# Side-chain changes in a minibinder against an archaeal NucS domain

The target is a protein from a Candidatus Bathyarchaeota archaeon, annotated as containing an endonuclease NucS N-terminal PH-like domain. Its site is a largely nonpolar surface of β-strands, bordered by loops and charged side chains.

Target sequence: MTNRKPVDTLENPTNEKAAEFVKSAVSEHKTVILVGNCWVNYKGRASSKLEPGERIVMIKDDGSVLVHRSTGYVPVNWQPAGCMFQTTVKGDNLQVRATRRKPHESVTISFDNVFLVSSMRLLDR

Starting design: GAPPSDAEDDYDEEFREAAEEIAAALSRAFARRYGPRNPERARSFSRTLYRILLHEFRLARRRRR

Computed backbone of the complex, before any changes:
Amino acid sequence: MTNRKPVDTLENPTNEKAAEFVKSAVSEHKTVILVGNCWVNYKGRASSKLEPGERIVMIKDDGSVLVHRSTGYVPVNWQPAGCMFQTTVKGDNLQVRATRRKPHESVTISFDNVFLVSSMRLLDR
Amino acid sequence: GAPPSDAEDDYDEEFREAAEEIAAALSRAFARRYGPRNPERARSFSRTLYRILLHEFRLARRRRR
Repeated sequence: MTNRKPVDTLENPTNEKAAEFVKSAVSEHKTVILVGNCWVNYKGRASSKLEPGERIVMIKDDGSVLVHRSTGYVPVNWQPAGCMFQTTVKGDNLQVRATRRKPHESVTISFDNVFLVSSMRLLDR
Repeated sequence: GAPPSDAEDDYDEEFREAAEEIAAALSRAFARRYGPRNPERARSFSRTLYRILLHEFRLARRRRR
């Protein structure tokens, strides 16, 4: 039996396979990494948008979300711990929606092209 | 802050290998989508991903020790 790293990865998945992957990994409290071309819609006390671009999205096991550009190391968008997640396929897009209460706010991340989705348990030995 | 200065703050080999695996997978996926005409873009994106993963894994390790 080979030593297995605790990483599962799909390269250039269909949106349907990506959605199934993300749903399963989130339900297991894994850290999820999505890389692709996406845009972000925020709705809370105000509304805002992040224009389409190639980004790295990380869903952490505590329910926080980070959105990074393809360059730089400071997230351009994030949500604190405790989000609930809904992952759906809408048309030709994969959507990951993070919602929280108090205050009520949501972030919808829509991918028209997913290059990679990976999951792992952090520090689970 | 300042980078860790000794070996005990180095990331576990297992998590470093995980970050390398994920970054390599991105390079392959990117190359397959865009072909060979964007090799520097694929490398830059994969390098950025690698560095972000190492940063987040290090933070997670500190919290869960």

The 65-residue binder lays two helices across this site. All structures and outcomes here come from computation, not measurement. Each variant is made from, and compared with, the best design so far, called the working design.

## D12Y and I22W

Binder I22, in the first helix, rests on target V7 and S118, while D12 has no steady contact. With both changes applied, predicted binding is reduced, so neither is kept. W22 extends to target T31, I33, S119 and M120 and hydrogen-bonds to S118, but binder A25 and R28 no longer pack against target E11. The large ring may displace the helix, although Y12, which makes no steady contact, could also contribute.

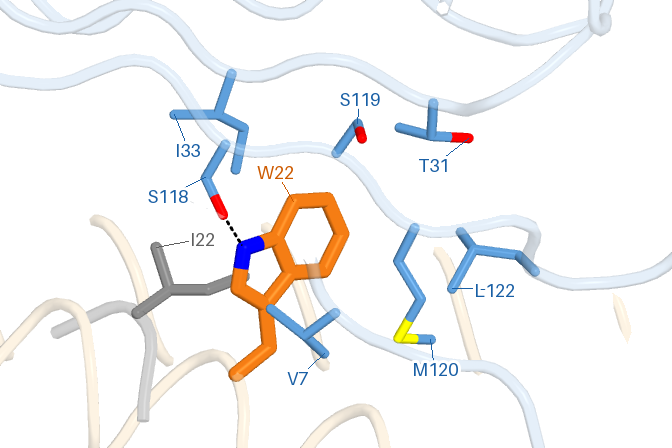
I22W near target V7, I33, S118 and M120, with the old side chain gray, the new one orange and target residues blue. Only one of the repeated predictions is pictured each time, with dashes for its possible hydrogen bonds; the discussion ignores those that don't recur across predictions.

## I52V and F57H

In the second helix, I52 touches target H68, and F57 lies against target M120 and L122. The variant is predicted to perform on par with the working design, which stays. V52 keeps target H68 and adds Y73, whereas H57 loses its hold. New contacts from the first helix to target M120 and L122 may compensate.

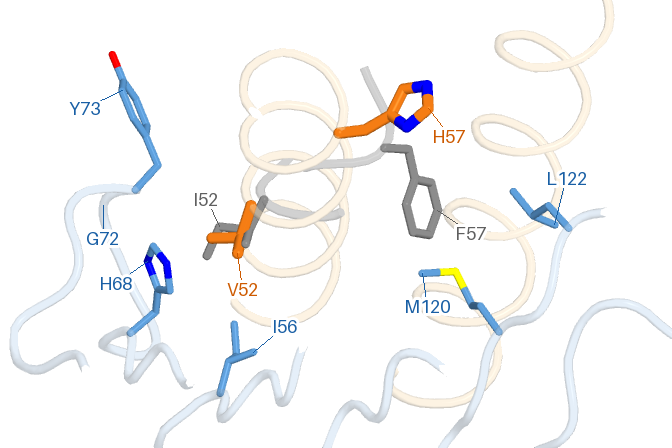
I52V and F57H with target H68, Y73, M120 and L122.

## E56L and R61E

Binder E56 lies along target M58 and L66 and forms a salt bridge with K60; R61 has no steady partner. These changes greatly weaken predicted affinity and are discarded. Leucine preserves the packing but cannot pair with the lysine, which is the likeliest cause. E61 makes no steady contact, though its reversed charge may also matter.

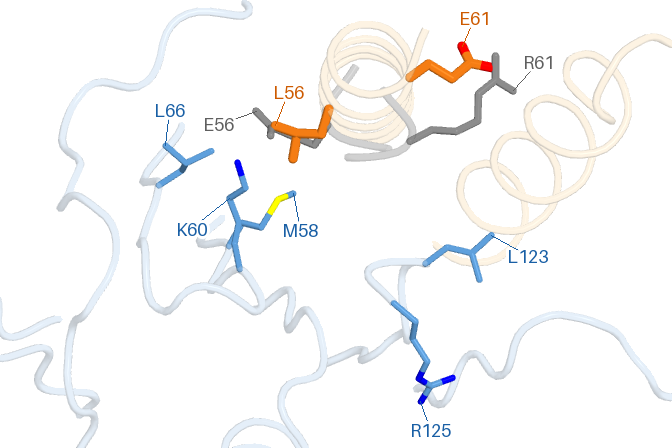
E56L and R61E with target M58, K60, L66 and L123.

## D10E, S46A and R61L

None of these binder residues steadily touches the target. The changes appear inconsequential for modelled binding and are not adopted. The new side chains also stay clear of the target, and a hydrogen bond from binder Y34 to target E54 disappears at no evident cost.

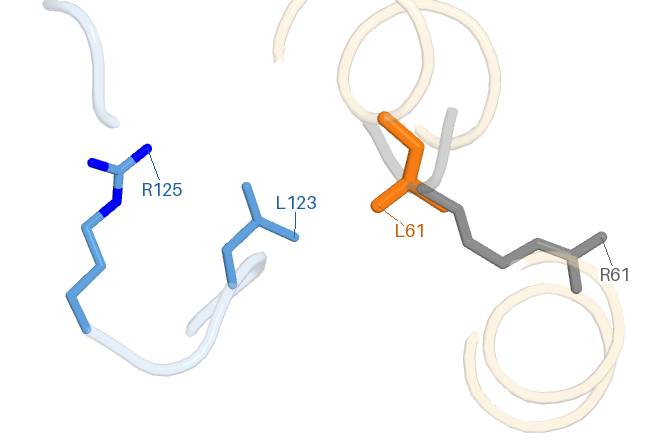
R61L near target L123 and R125.

## R28Y and R64H

Binder R28 packs against target E11 and forms a salt bridge with it, while R64 touches target L123. Should both be replaced, recognition is expected to deteriorate sharply, so the arginines stay. Y28 still touches the glutamate but offers no positive charge, and H64 has no steady contact. Binder L26 and A29 also lose their packing on target F115, suggesting that the salt bridge helps seat the first helix.

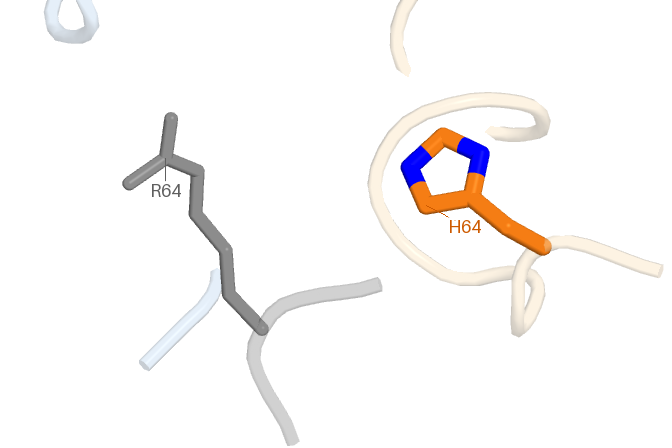
R64H, with the old binder laid onto the new pose and no target residue close enough to draw.

## A25R, R28H and R64I

Binder A25 and R28 both touch target E11, and R64 meets target L123. With these changes, binding is predicted to fall, and the working design stands. R25 forms a salt bridge to target E11 and H28 a hydrogen bond, while I64 only grazes target D124. Binder L26 and A29 again leave target F115, so a charge supplied from the preceding turn may not hold the helix in the same way.

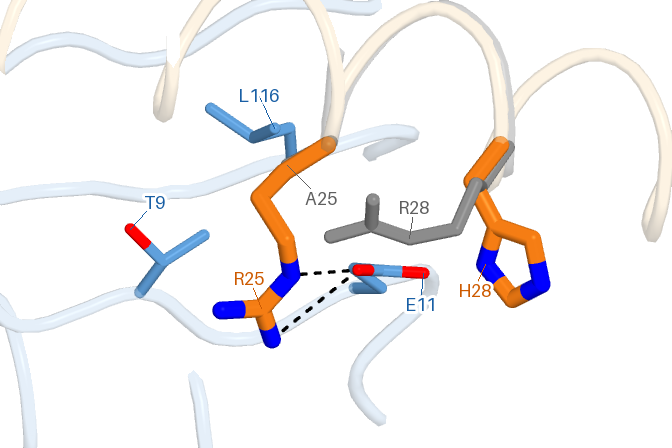
A25R and R28H beside target T9, E11 and L116.

## Y11E, F30I and R62E

Binder F30 packs against target F115, while Y11 and R62 lack steady contacts. The variant performs better in the prediction and becomes the working design. I30 retains target F115, the binder's new E11 touches target L123, and binder R33 gains a hydrogen bond to the backbone of target V114. E62 has no steady partner. The smaller residue at position 30 may let the helix settle, but no single change can be credited.

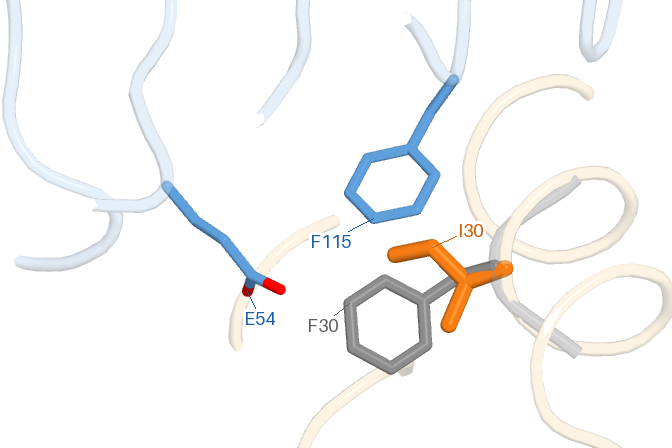
F30I with target E54 and F115.

## R28S and A29P

Next to R28 and its salt bridge to target E11, binder A29 touches target F115 and makes a backbone hydrogen bond to N12. This pair of changes lowers predicted affinity and is dropped. Serine scarcely reaches the glutamate. Proline packs against target E11, N12 and F115 but loses the backbone bond, and binder R33 loses its bonds to target N12 and V114. Both the missing charge and proline's tendency to distort helices are plausible causes.

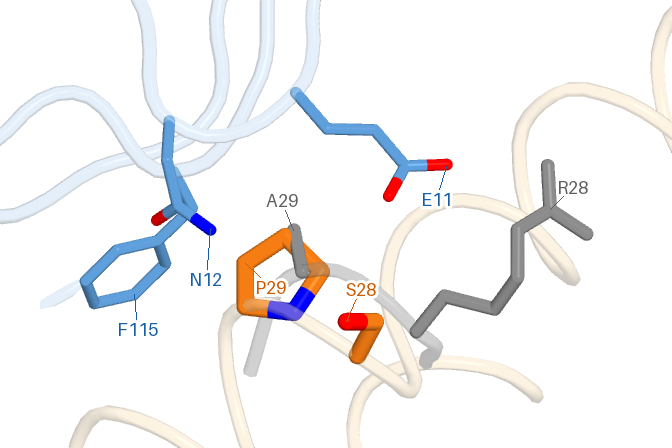
R28S and A29P beside target E11, N12 and F115.

## F15I, E21M and L49F

Binder F15 contacts target K5 and L122, E21 touches target V7, and L49 rests on target I56. The changes appear detrimental to modelled binding and are not kept. M21 retains target V7 and F49 spreads over target I33, V35, I56 and L116, but I15 has no steady contact. Binder A18, I22 and E56 also lose some packing, so the gain at the centre may be outweighed by crowding or by the loss of the ring at position 15.

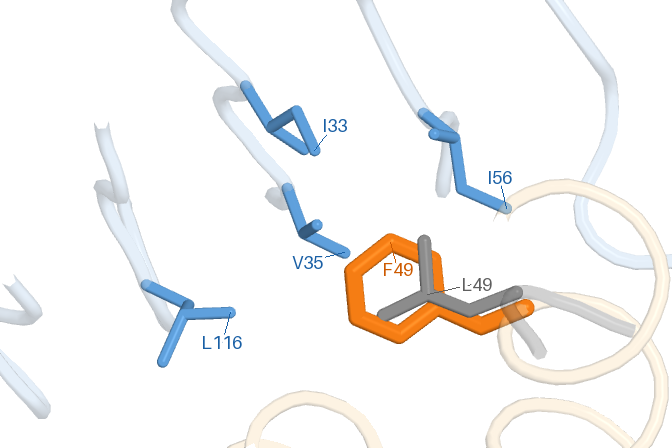
L49F among target I33, V35, I56 and L116.

## R28A, Y34E and E56R

Binder R28 and E56 pair with target E11 and K60, respectively, while Y34 hydrogen-bonds to target N113 and touches F115. Should all three change, predicted recognition will deteriorate, so the working design remains. A28 hardly touches target E11, and E34 has no steady partner. R56 still lies on target M58 and L66 but cannot pair with K60. The loss of the salt bridges probably explains the decline.

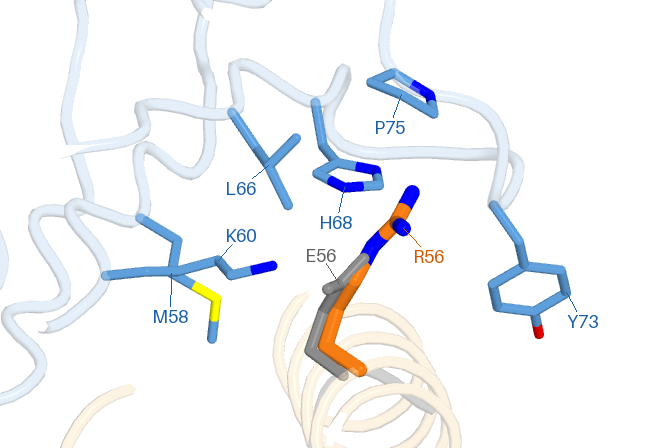
E56R near target M58, K60 and L66.

## Y34E and Y50F

Here Y34, which contacts target N113 and F115, changes alongside Y50, which has no steady contact. With both applied, predicted binding is maintained, and neither is adopted. E34 gives up the tyrosine's contacts and sits near the like-charged target E54, while F50 stays off the interface. This tolerance suggests that the preceding variant suffered mainly from R28A, E56R or both.

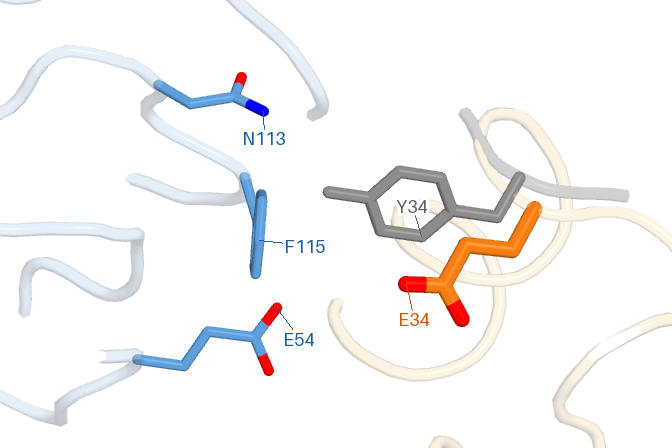
Y34E with target E54, N113 and F115.

## I22V and A31V

Binder I22 lies on target V7 and S118, and A31 has no steady contact. The variant is predicted to outperform the working design and replaces it. V22 touches only target S118, and V31 makes no steady contact. Binder A18 shifts from target M120 to K5, while F57 leaves target M120 and, with A60, meets L123. A smaller nonpolar residue at position 22 may seat the helices better, consistent with the tryptophan result, although A31V is not tested separately.

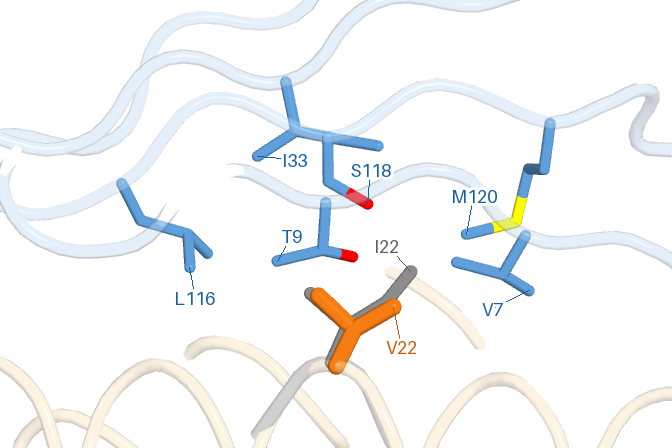
I22V among target V7, I33, S118 and M120.

## L54M and F57H

Binder F57 now packs against target L123, while L54 has no steady contact. These changes weaken predicted affinity and are set aside. H57 keeps target L123 and M54 stays off the interface, but binder F15 and A18 lose target K5, and A60 loses target L122. Since an earlier variant tolerates F57H, the cost may come from L54M or from the altered surroundings.

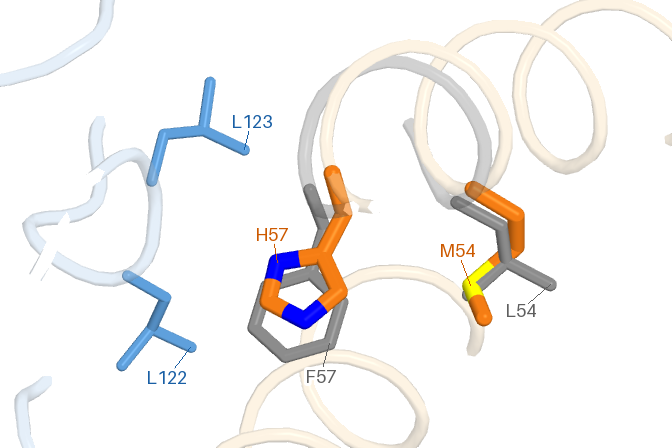
F57H and L54M near target L122 and L123.

## V22N, Y34F and E56D

Binder V22 touches target S118, Y34 touches target F115, and E56 lies on target M58 and L66 while pairing with K60. Together, the changes appear severely detrimental to predicted binding and are discarded. The variant cannot be placed on the target with confidence, so its contacts are unknown. Asparagine may be too polar for position 22, and aspartate, though still acidic, may be too short to reach the lysine.

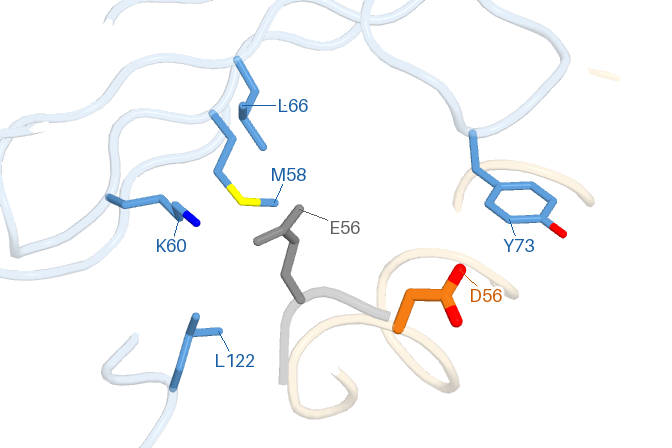
E56D near target M58, K60 and L66, with the variant laid onto the earlier design's pose.

## E14D and A18V

Binder E14 and A18 touch target N3 and K5, respectively. Should both change, recognition is expected to continue essentially unaltered, and the working design is retained. D14 has no steady contact, and V18 packs against target V7 instead. This edge of the site seems to tolerate small rearrangements.

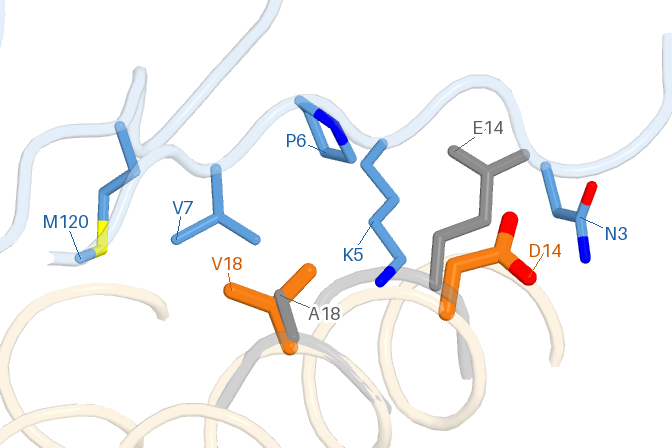
E14D and A18V beside target N3, K5 and V7.

## E14D and I52V

Binder E14 contacts target N3, and I52 contacts target H68. With both shortened, predicted binding is maintained, and neither change is carried forward. D14 lies near the like-charged target D124, whose backbone gains a hydrogen bond from binder E11. V52 keeps target H68, again suggesting that valine is large enough here.

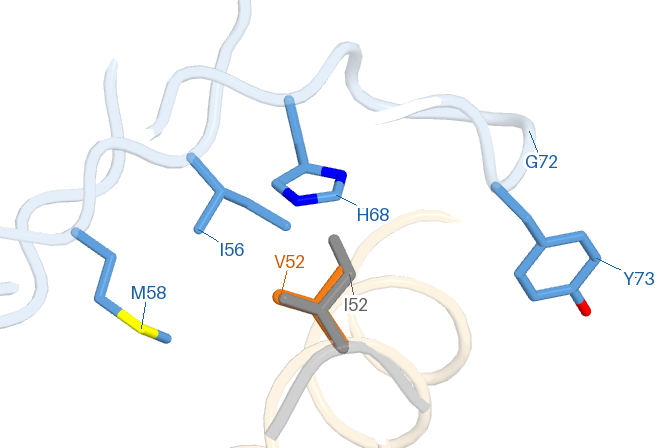
I52V with target I56, H68 and Y73.

## P4L, A7E and R61L

Binder P4, in the opening loop, and A7, in the first helix, have no steady contacts, while R61 just brushes target L123. The variant performs worse than the working design in the prediction and is not kept. None of the new side chains steadily touches the target. Binder F57 moves from target L123 to M120 and L122, while F15 loses target M120 and A60 loses target L123. R61L is tolerated in an earlier variant, and the contacts offer no clear explanation.

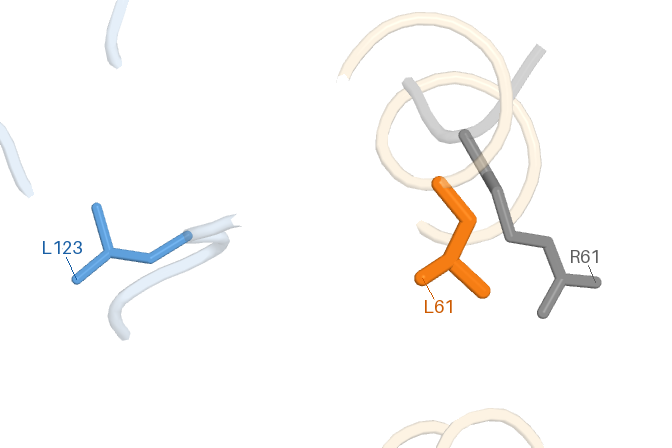
R61L near target L123.

## The resulting design

The best design overall carries Y11E, I22V, F30I, A31V and R62E. It is predicted to bind far better than the starting design, with a confidently modelled interface.

Final sequence: GAPPSDAEDDEDEEFREAAEEVAAALSRAIVRRYGPRNPERARSFSRTLYRILLHEFRLARERRR

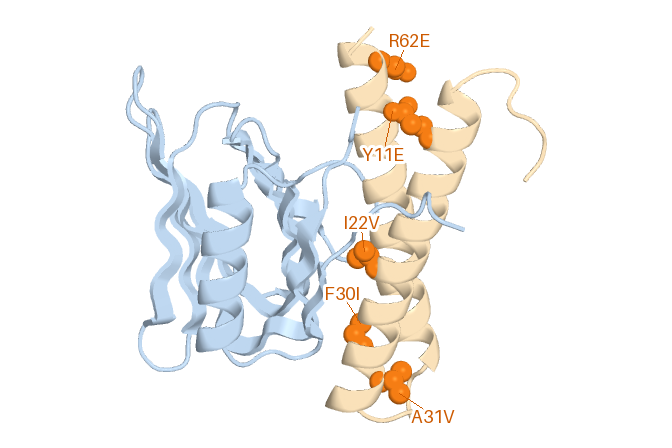
The final complex, with the target pale blue, the binder pale orange and side chains that differ from the start shown as orange spheres.

## What the target wants from a binder

The predictions favor a nonpolar centre held between charged anchors. Binder L26, F45, L49 and L53 together cover target I33, V35, I56 and F115, while F15 lies on target M120 and L122. Of these binder residues, L26, F45 and L53 are never varied, so their importance is inferred from contacts alone. The same holds for binder R32 and R41, which pair with target E11 and E54, and for R33, which hydrogen-bonds to target N12, N113 and V114.

The most consistent preferences are for arginine at binder position 28, facing target E11, and glutamate at 56, facing target K60. Every variant replacing either is predicted to bind less well, although each also carries other changes. The favored design has compact nonpolar residues at the interface in binder positions 22 and 30, valine and isoleucine. Position 52 accepts either of these, and positions 14, 18 and 34 tolerate some variation.

The predictions argue against removing or shortening the charged anchors. More tentatively, they disfavor a bulky or polar residue at binder position 22, proline at 29, and the combination of isoleucine at 15 with phenylalanine at 49. A larger side chain that touches more of this target does not necessarily improve predicted binding, and preserving the seating of both helices appears to matter more.